Target, a DUF732 domain-containing protein from Mycolicibacterium: MITRRLVQVVSSALVAGAAALGAGLTAAAPAWADVTPQDQQFLDVVKQLEVPVNSDEDAIKIGREVCQSMDAGRVEPVRTVRGLVTGLQNQGLDKGKAANLVRGAVATYCPQYGSLVGR

Starting minibinder, 75 residues: DAEEEFEREVQRMWNRFIDYFDKEDEDADRLLERFWEKAQEFEEAAEEGDEEELEEILEELEELLEELLELLKDD

In silico complex, binder last:
């Protein structure tokens, strides 16, 4: 589940920068210096849905991971969407909030999948 | 306008998915997959400007939605 994605990120991060010095790796890893207009759009969705998040960074991560999951599961798109909604329910969101959060993430970050979730 | 109707059909299908979500109905999921495939065909036809194909696809989307509604009545 989340472990597979974390393993990939760790593998990518350690490779080039660590050989020289840690400062380069640290600078590359935290790329949230500026919130993009797209990220701000999604944060507005999160606020409207009253989804409790620990931070703006966590909310943005969730929205981007929705699209990463949609890309990874594109051969089974309904199963992928169902898994995303179920995963959010397991974190405490009711079905309506979870579904609307997925819909908002798709509309914001990967509108090419919008035909499944409604625009 | 065909694109406005398309968006309404997609939203209607999404609402039905949410309604049956907890039942985990595989037959309904299959209809949704067919609906998505046709929705992608609609978007391609819209880029090409093929209005006759757009109307044919909308009829197929409505048929899939009606088939889903019939399936869900057996709850």
């Amino acid at each position: 589940m989340i472990t597979r994605r974390l393993v990939q990120v760790v593998s990518s991060a350690l490779v080039a920068g660590a050989a020289a010095l840690g400062a380069g790796l640290t600078a590359a890893a935290p790329a949230w210096a500026d919130v993009t207009p797209q990220d701000q759009q999604f944060l507005d969705v999160v606020k409207q849905l009253e989804v409790p998040v620990n931070s703006d960074e966590d909310a943005i991560k969730i929205g981007r991971e929705v699209c990463q999951s949609m890309d990874a599961g594109r051969v089974e798109p309904v199963r992928t969407v169902r898994g995303l909604v179920t995963g959010l329910q397991n974190q405490g969101l009711d079905k309506g909030k979870a579904a609307n959060l997925v819909r908002g993430a798709v509309a914001t970050y990967c509108p090419q999948y919008g035909s499944l979730v409604g625009r | 306008d065909a694109e406005e109707e398309f968006e309404r059909e997609v939203q209607r299908m999404w609402n039905r998915f949410i309604d049956y979500f907890d039942k985990e109905d595989e037959d309904a999921d299959r209809l949704l997959e067919r609906f998505w495939e046709k929705a992608q065909e609609f978007e391609e036809a819209a880029e090409e400007g093929d209005e006759e194909e757009l109307e044919e696809i909308l009829e197929e989307l409505e048929e899939l939605l009606e088939e889903l509604l019939e399936l869900l009545k057996d709850d």

The site on the target was mostly helical, with nonpolar P77, V78, V81, V85, A99, L116 and V117 alongside positively charged R82, K95, R103 and R119. The binder met it with two helices and their connecting loop. Below, residues numbered above 75 are always the target's, and all others are the binder's.

All structures and effects here were computed, and none was confirmed by experiment. Each design was compared with the parent sequence, the best one up to that point.

## Design 1: position 10

The first mutation was V to N at position 10, in the binder's first helix, where valine rested against target S115 and G118. It was computed to be favorable, and this design became the parent sequence. N10 kept both contacts, while binder W14 gained target G118 and binder E43 lost its salt bridge to R119. A polar amide may suit this serine and glycine surface better than valine.

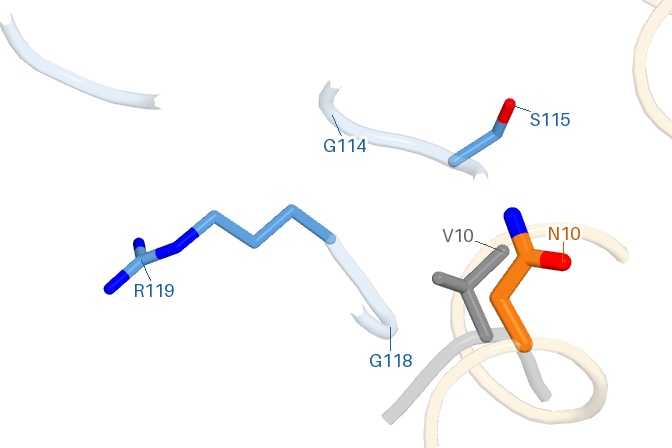
V to N at position 10, with the old side chain in gray, the new in orange, and target S115, G118 and R119 in blue. Only one of the repeated predictions is pictured each time, with dashes for its possible hydrogen bonds; some don't hold up in repeat predictions, and the text doesn't count them.

## Design 2: positions 21 and 29

This design combined F to Y at position 21 with D to E at position 29. Loop residue F21 touched target R82, V85 and K95, with a backbone hydrogen bond to R82. D29, in the second helix, touched V78 and formed a salt bridge with R82.

The pair was predicted to be harmful and was dropped. Y21 gained a hydrogen bond to Q89 but lost the one to R82, and E29 added a salt bridge to R79. The longer side chains may have disturbed the fit around R82, though their effects could not be separated.

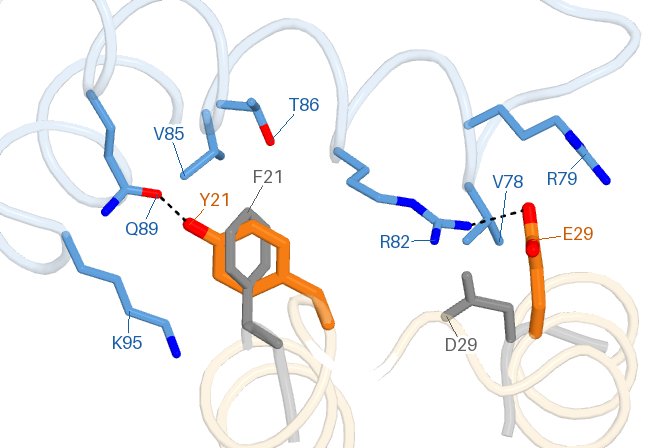
F to Y at position 21 and D to E at position 29, near target R79, R82 and Q89.

## Design 3: position 24

E to M at position 24 replaced a loop glutamate that only grazed target R82. The change was computed to be unfavorable, so the parent sequence stood. Methionine made similarly marginal contact, leaving the result unexplained, although losing a negative charge near arginine could have mattered.

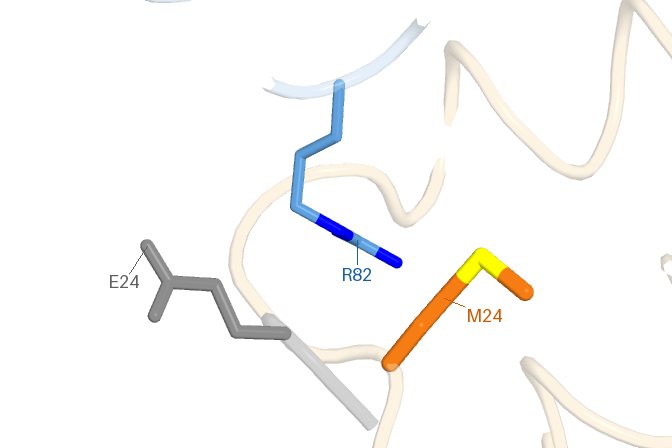
E to M at position 24, beside target R82.

## Design 4: positions 20 and 36

Y to Q at position 20 came with W to Q at position 36. Y20, in the first helix, hardly reached target R82, whereas W36, in the second, lay against P77, V78, V81 and L116. Predicted to be very harmful, the design was discarded. It could not be placed reliably on the target. Losing a ring from that nonpolar patch was a plausible cause, but neither mutation was tried alone.

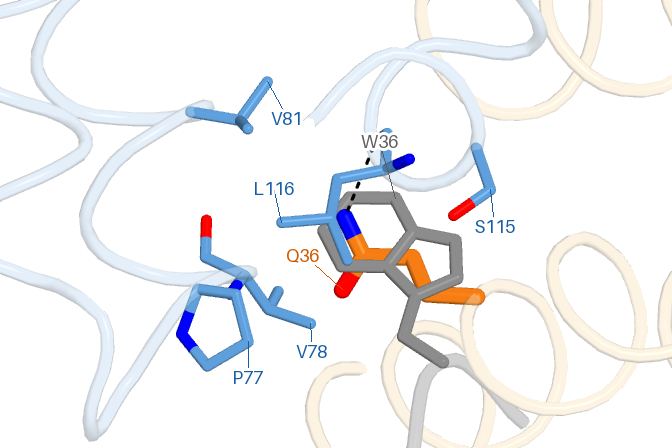
W to Q at position 36, with target P77, V78, V81 and L116.

## Design 5: positions 14 and 33

The mutations were W to F at position 14 and E to Y at position 33. From the first helix, W14 spanned target V81, A99, R103, V117 and G118, and from the second, E33 touched V78. Together they were computed to be unfavorable and were not kept. F14 lost V81, Y33 touched P77 instead of V78, and binder F17 picked up V78. The smaller ring at position 14 may have filled its space less completely.

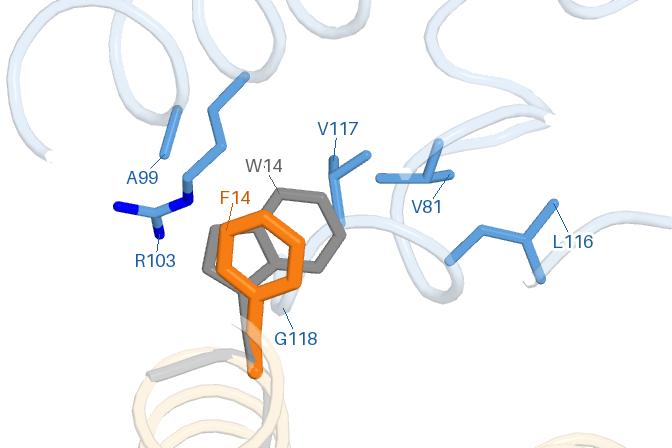
W to F at position 14 near target V81, A99 and R103, with the old binder laid onto the new pose.

## Design 6: position 29

D to K at position 29 reversed the charge of the residue that touched target V78 and paired with R82. This was predicted to be strongly harmful, and aspartate stayed. No dependable binding arrangement emerged, probably because attraction to R82 had become repulsion.

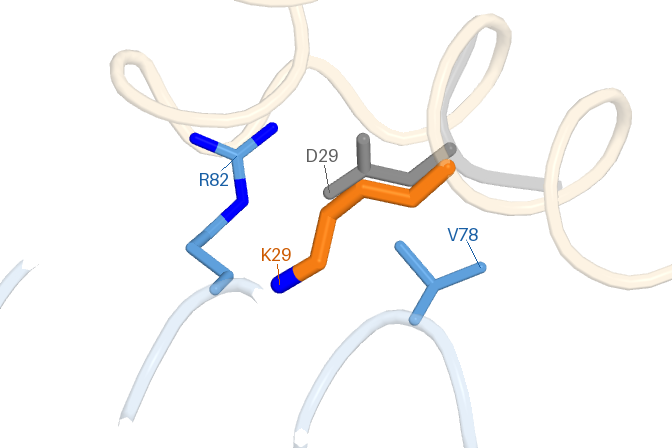
D to K at position 29 near target V78 and R82, with the variant laid onto the parent's pose.

## Design 7: positions 22 and 24

The loop received D to E at position 22 and E to R at position 24. D22 had formed a salt bridge with target K95, and E24 had brushed R82. The combination was computed to be highly unfavorable and was set aside. Its placement was uncertain. Arginine may have been repelled by R82, or the longer acid may have paired poorly with K95.

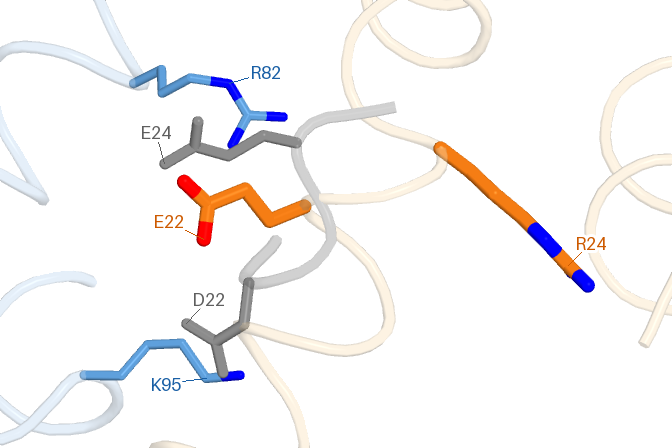
D to E at position 22 and E to R at position 24, laid onto the parent's pose beside target R82 and K95.

## Design 8: position 29

D to H at position 29 put a mostly neutral ring where aspartate had met target V78 and R82. The parent sequence was retained, as histidine was predicted to be very harmful. The modelled complex was too uncertain to assign contacts. Together with the lysine result, this suggested that removing the acid was costly even without a full charge reversal.

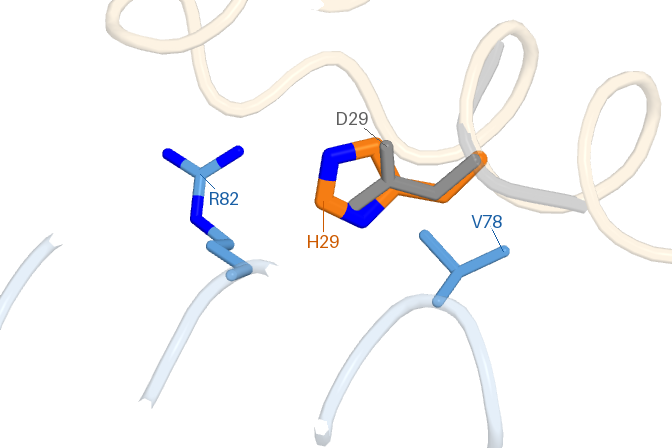
D to H at position 29, with target V78 and R82.

## Design 9: positions 14 and 33

W to Q at position 14 was paired with E to H at position 33. Tryptophan had covered the target surface around V81, A99 and V117, and glutamate had touched V78. The design was computed to be strongly unfavorable and went no further. It yielded no trustworthy pose. A flexible, polar glutamine probably could not replace the broad ring, though H33 may have contributed.

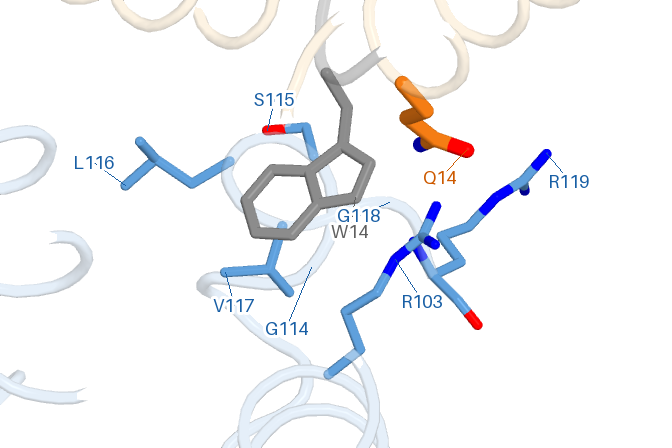
W to Q at position 14, with target R103, V117 and G118.

## Design 10: position 17

F to W at position 17 enlarged a first-helix ring that sat against target V81 and R82. The mutation was predicted to be harmful, and phenylalanine remained. W17 added contact with V78, but binder N10 lost S115 and binder W36 lost V81. The extra bulk may have eased other parts of the binder off the target.

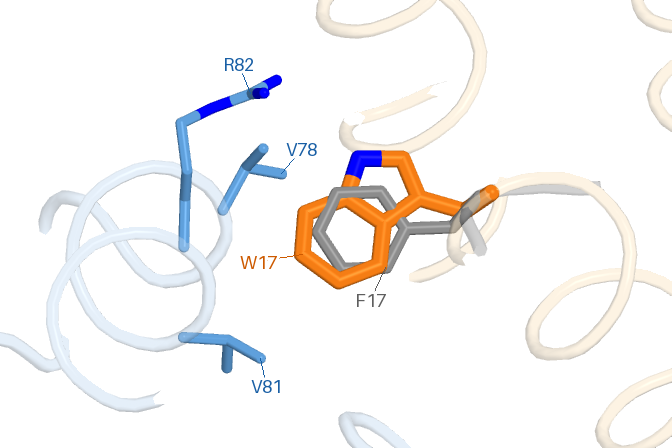
F to W at position 17, with target V78, V81 and R82.

## Design 11: positions 18 and 29

I to V at position 18 accompanied D to E at position 29. I18, in the first helix, touched target K95 and made a backbone hydrogen bond to it, while D29 met V78 and R82. Computed to be highly unfavorable, the pair was dropped. V18 kept its contacts and added A99, and E29 paired with both R79 and R82 but left V78. Both designs carrying E29 had fared poorly, hinting that the acid's length mattered.

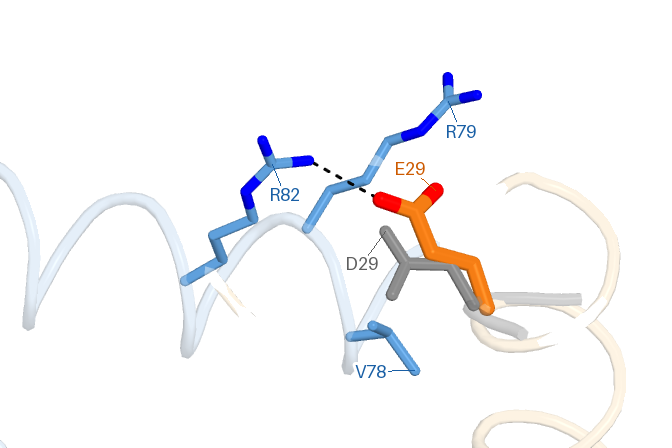
D to E at position 29, with target V78, R79 and R82.

## Design 12: position 18

I to W at position 18 placed a large ring where isoleucine had leaned on target K95. It was predicted to be harmful and was not adopted. W18 also reached V85, A99 and R103, and binder E7 gained a salt bridge to R119. However, binder Q11 and W14 lost their hold on R103, and N10 lost G118. The ring seemed to gain contacts at its neighbors' expense.

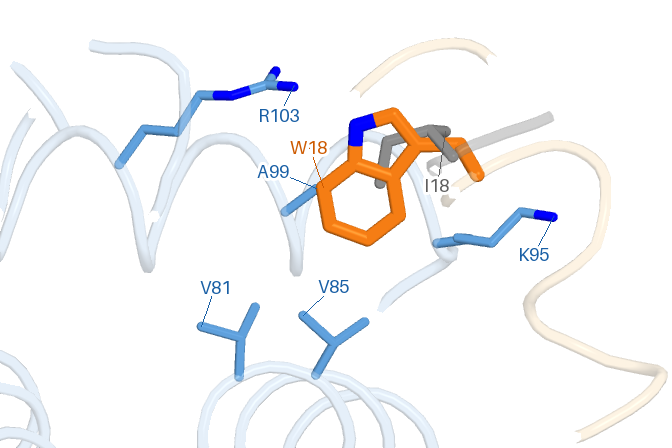
I to W at position 18, with target V85, K95, A99 and R103.

## Design 13: positions 7 and 21

E to R at position 7 was combined with F to V at position 21. E7, in the first helix, had no lasting contact with the target, while F21 lay against R82, V85 and K95. The pair was predicted to be helpful, and both mutations entered the parent sequence.

R7 found no steady partner. V21 preserved phenylalanine's contacts, including the backbone hydrogen bond to R82, and binder D22 gained a hydrogen bond to Q89. A smaller side chain may have let the loop settle, although an effect of R7 could not be excluded.

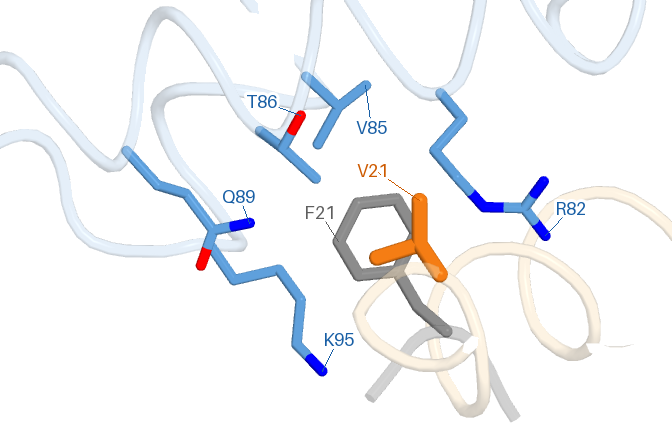
F to V at position 21, with target R82, V85, Q89 and K95.

## Design 14: positions 14 and 24

This design carried W to Y at position 14 and E to D at position 24. W14 still touched target V81, A99, R103, V117 and G118, and E24 now formed a salt bridge with R82. The result was computed to be strongly unfavorable, leaving the parent sequence unchanged.

Y14 hydrogen-bonded to N100 but lost V81 and A99. D24 kept the salt bridge, and binder D22 lost Q89. As with the other replacements of W14, reduced nonpolar coverage was a likely contributor.

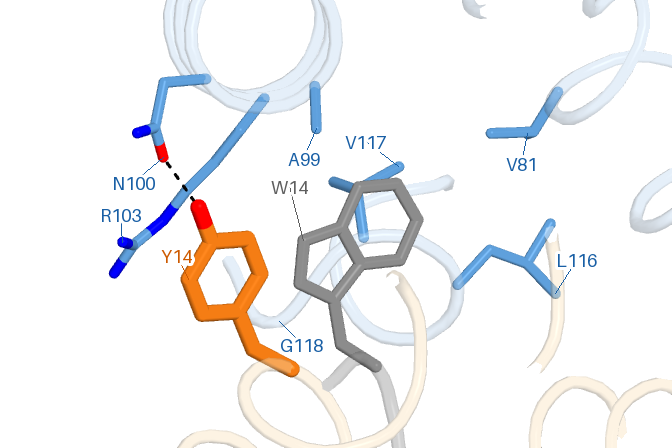
W to Y at position 14, with target V81, A99, N100 and R103.

## Design 15: positions 33 and 36

The second helix received E to L at position 33 and W to Y at position 36. E33 had touched target V78, and W36 had covered P77, V78, V81 and L116. These mutations were computed to be favorable together and were carried forward.

L33 rested on P77, Y36 met P77, S115 and L116, and binder K23 gained a backbone hydrogen bond to R82. Leucine plus a smaller aromatic ring may have fitted better around the nonpolar proline, but neither could be credited alone.

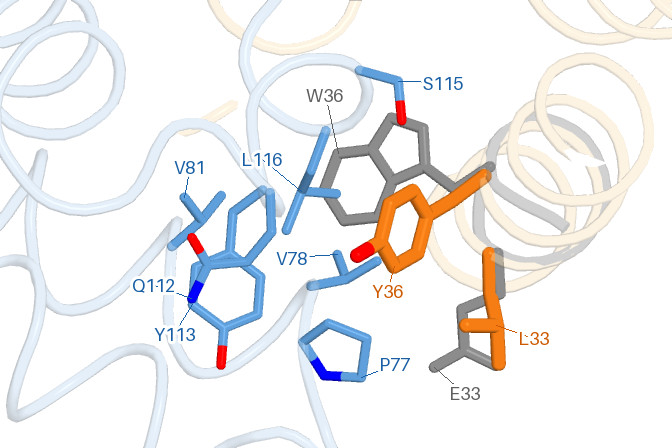
E to L at position 33 and W to Y at position 36, with target P77, V78, S115 and L116.

## Design 16: positions 21 and 47

V to I at position 21 came with E to P at position 47. V21 touched target R82 and V85, while E47, in the second helix, had no stable contact. The pair was predicted to be harmless but offered no gain and was not kept. I21 added T86, and P47 made no steady contact. Binder I18 lost V85, and D22 and K23 lost their hydrogen bonds, so gains and losses may have cancelled.

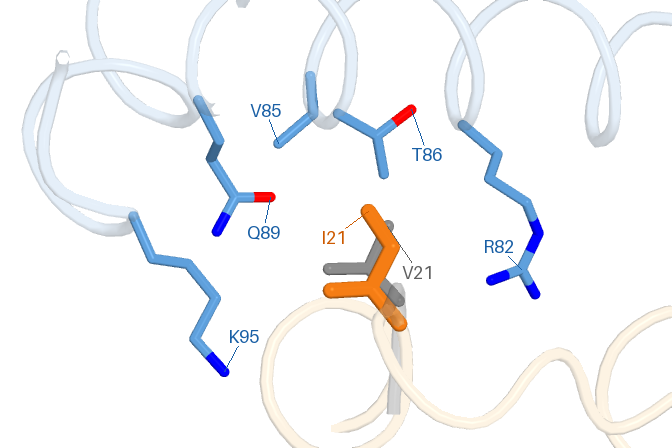
V to I at position 21, with target R82, V85 and T86.

## Design 17: positions 9 and 18

In the first helix, E to L at position 9 joined I to V at position 18. E9 had no consistent target partner, and I18 touched V85, K95 and A99. The effect was computed to be about neutral, and the parent sequence stood. L9 likewise had no partner, V18 lost V85, and binder V21 regained K95. Valine's apparent acceptability pointed toward E29 as the problem in design 11, though the parent sequences differed.

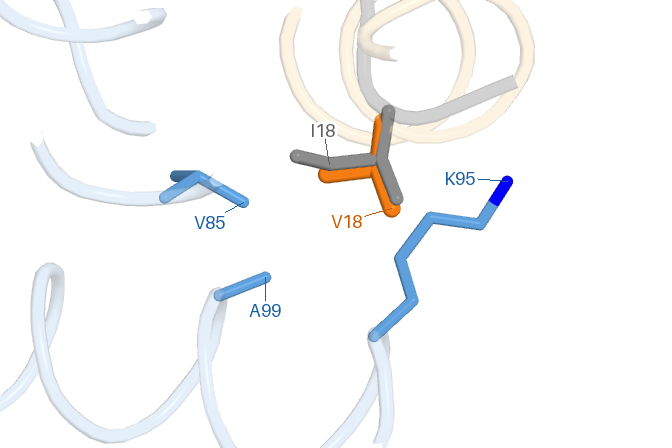
I to V at position 18, with target V85, K95 and A99.

## The final sequence and what the target favored

Design 15 was the best overall: DAEEEFRRENQRMWNRFIDYVDKEDEDADRLLLRFYEKAQEFEEAAEEGDEEELEEILEELEELLEELLELLKDD

It carried E to R at position 7, V to N at position 10, F to V at position 21, E to L at position 33 and W to Y at position 36. It was computed to be far more favorable than the starting binder, with a confidently predicted interface.

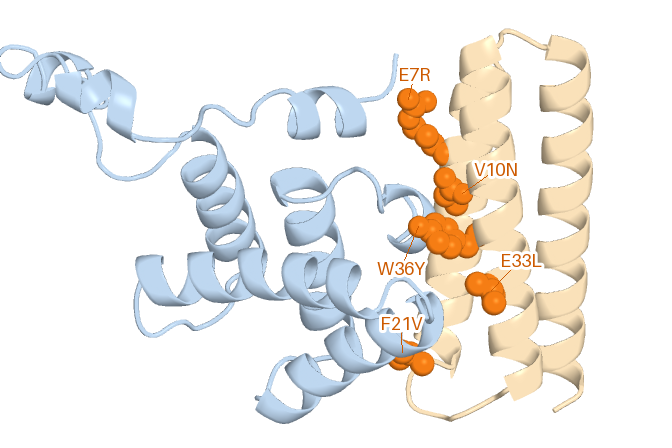
The final complex, with the target in pale blue, the binder in pale orange and the side chains that differ from the start as orange spheres.

The predictions favored a nonpolar center, with binder W14, F17 and I18 covering target V81, V85, A99 and V117. Tryptophan appeared best at position 14, although every replacement came with another mutation. Phenylalanine suited position 17, and a branched aliphatic residue suited positions 18 and 21. In the second helix, L32, L33 and an aromatic Y36 covered target P77, V78 and L116.

Around that center, they favored polar partners for the target's basic residues, above all aspartate at position 29 facing R82. Binder D22 paired with K95, Q11 hydrogen-bonded to R103, and N10 to the backbone of R119, while the loop made backbone hydrogen bonds to R82 at positions 21 and 23.

The predictions argued against removing the acids at positions 24 and 29 and against tryptophan at position 17 or 18. Less directly, they disfavored a longer acid at position 29 and glutamine at position 14 or 36. Side chains that preserved their neighbors' contacts tended to be preferred over bulkier ones that merely touched more of the target.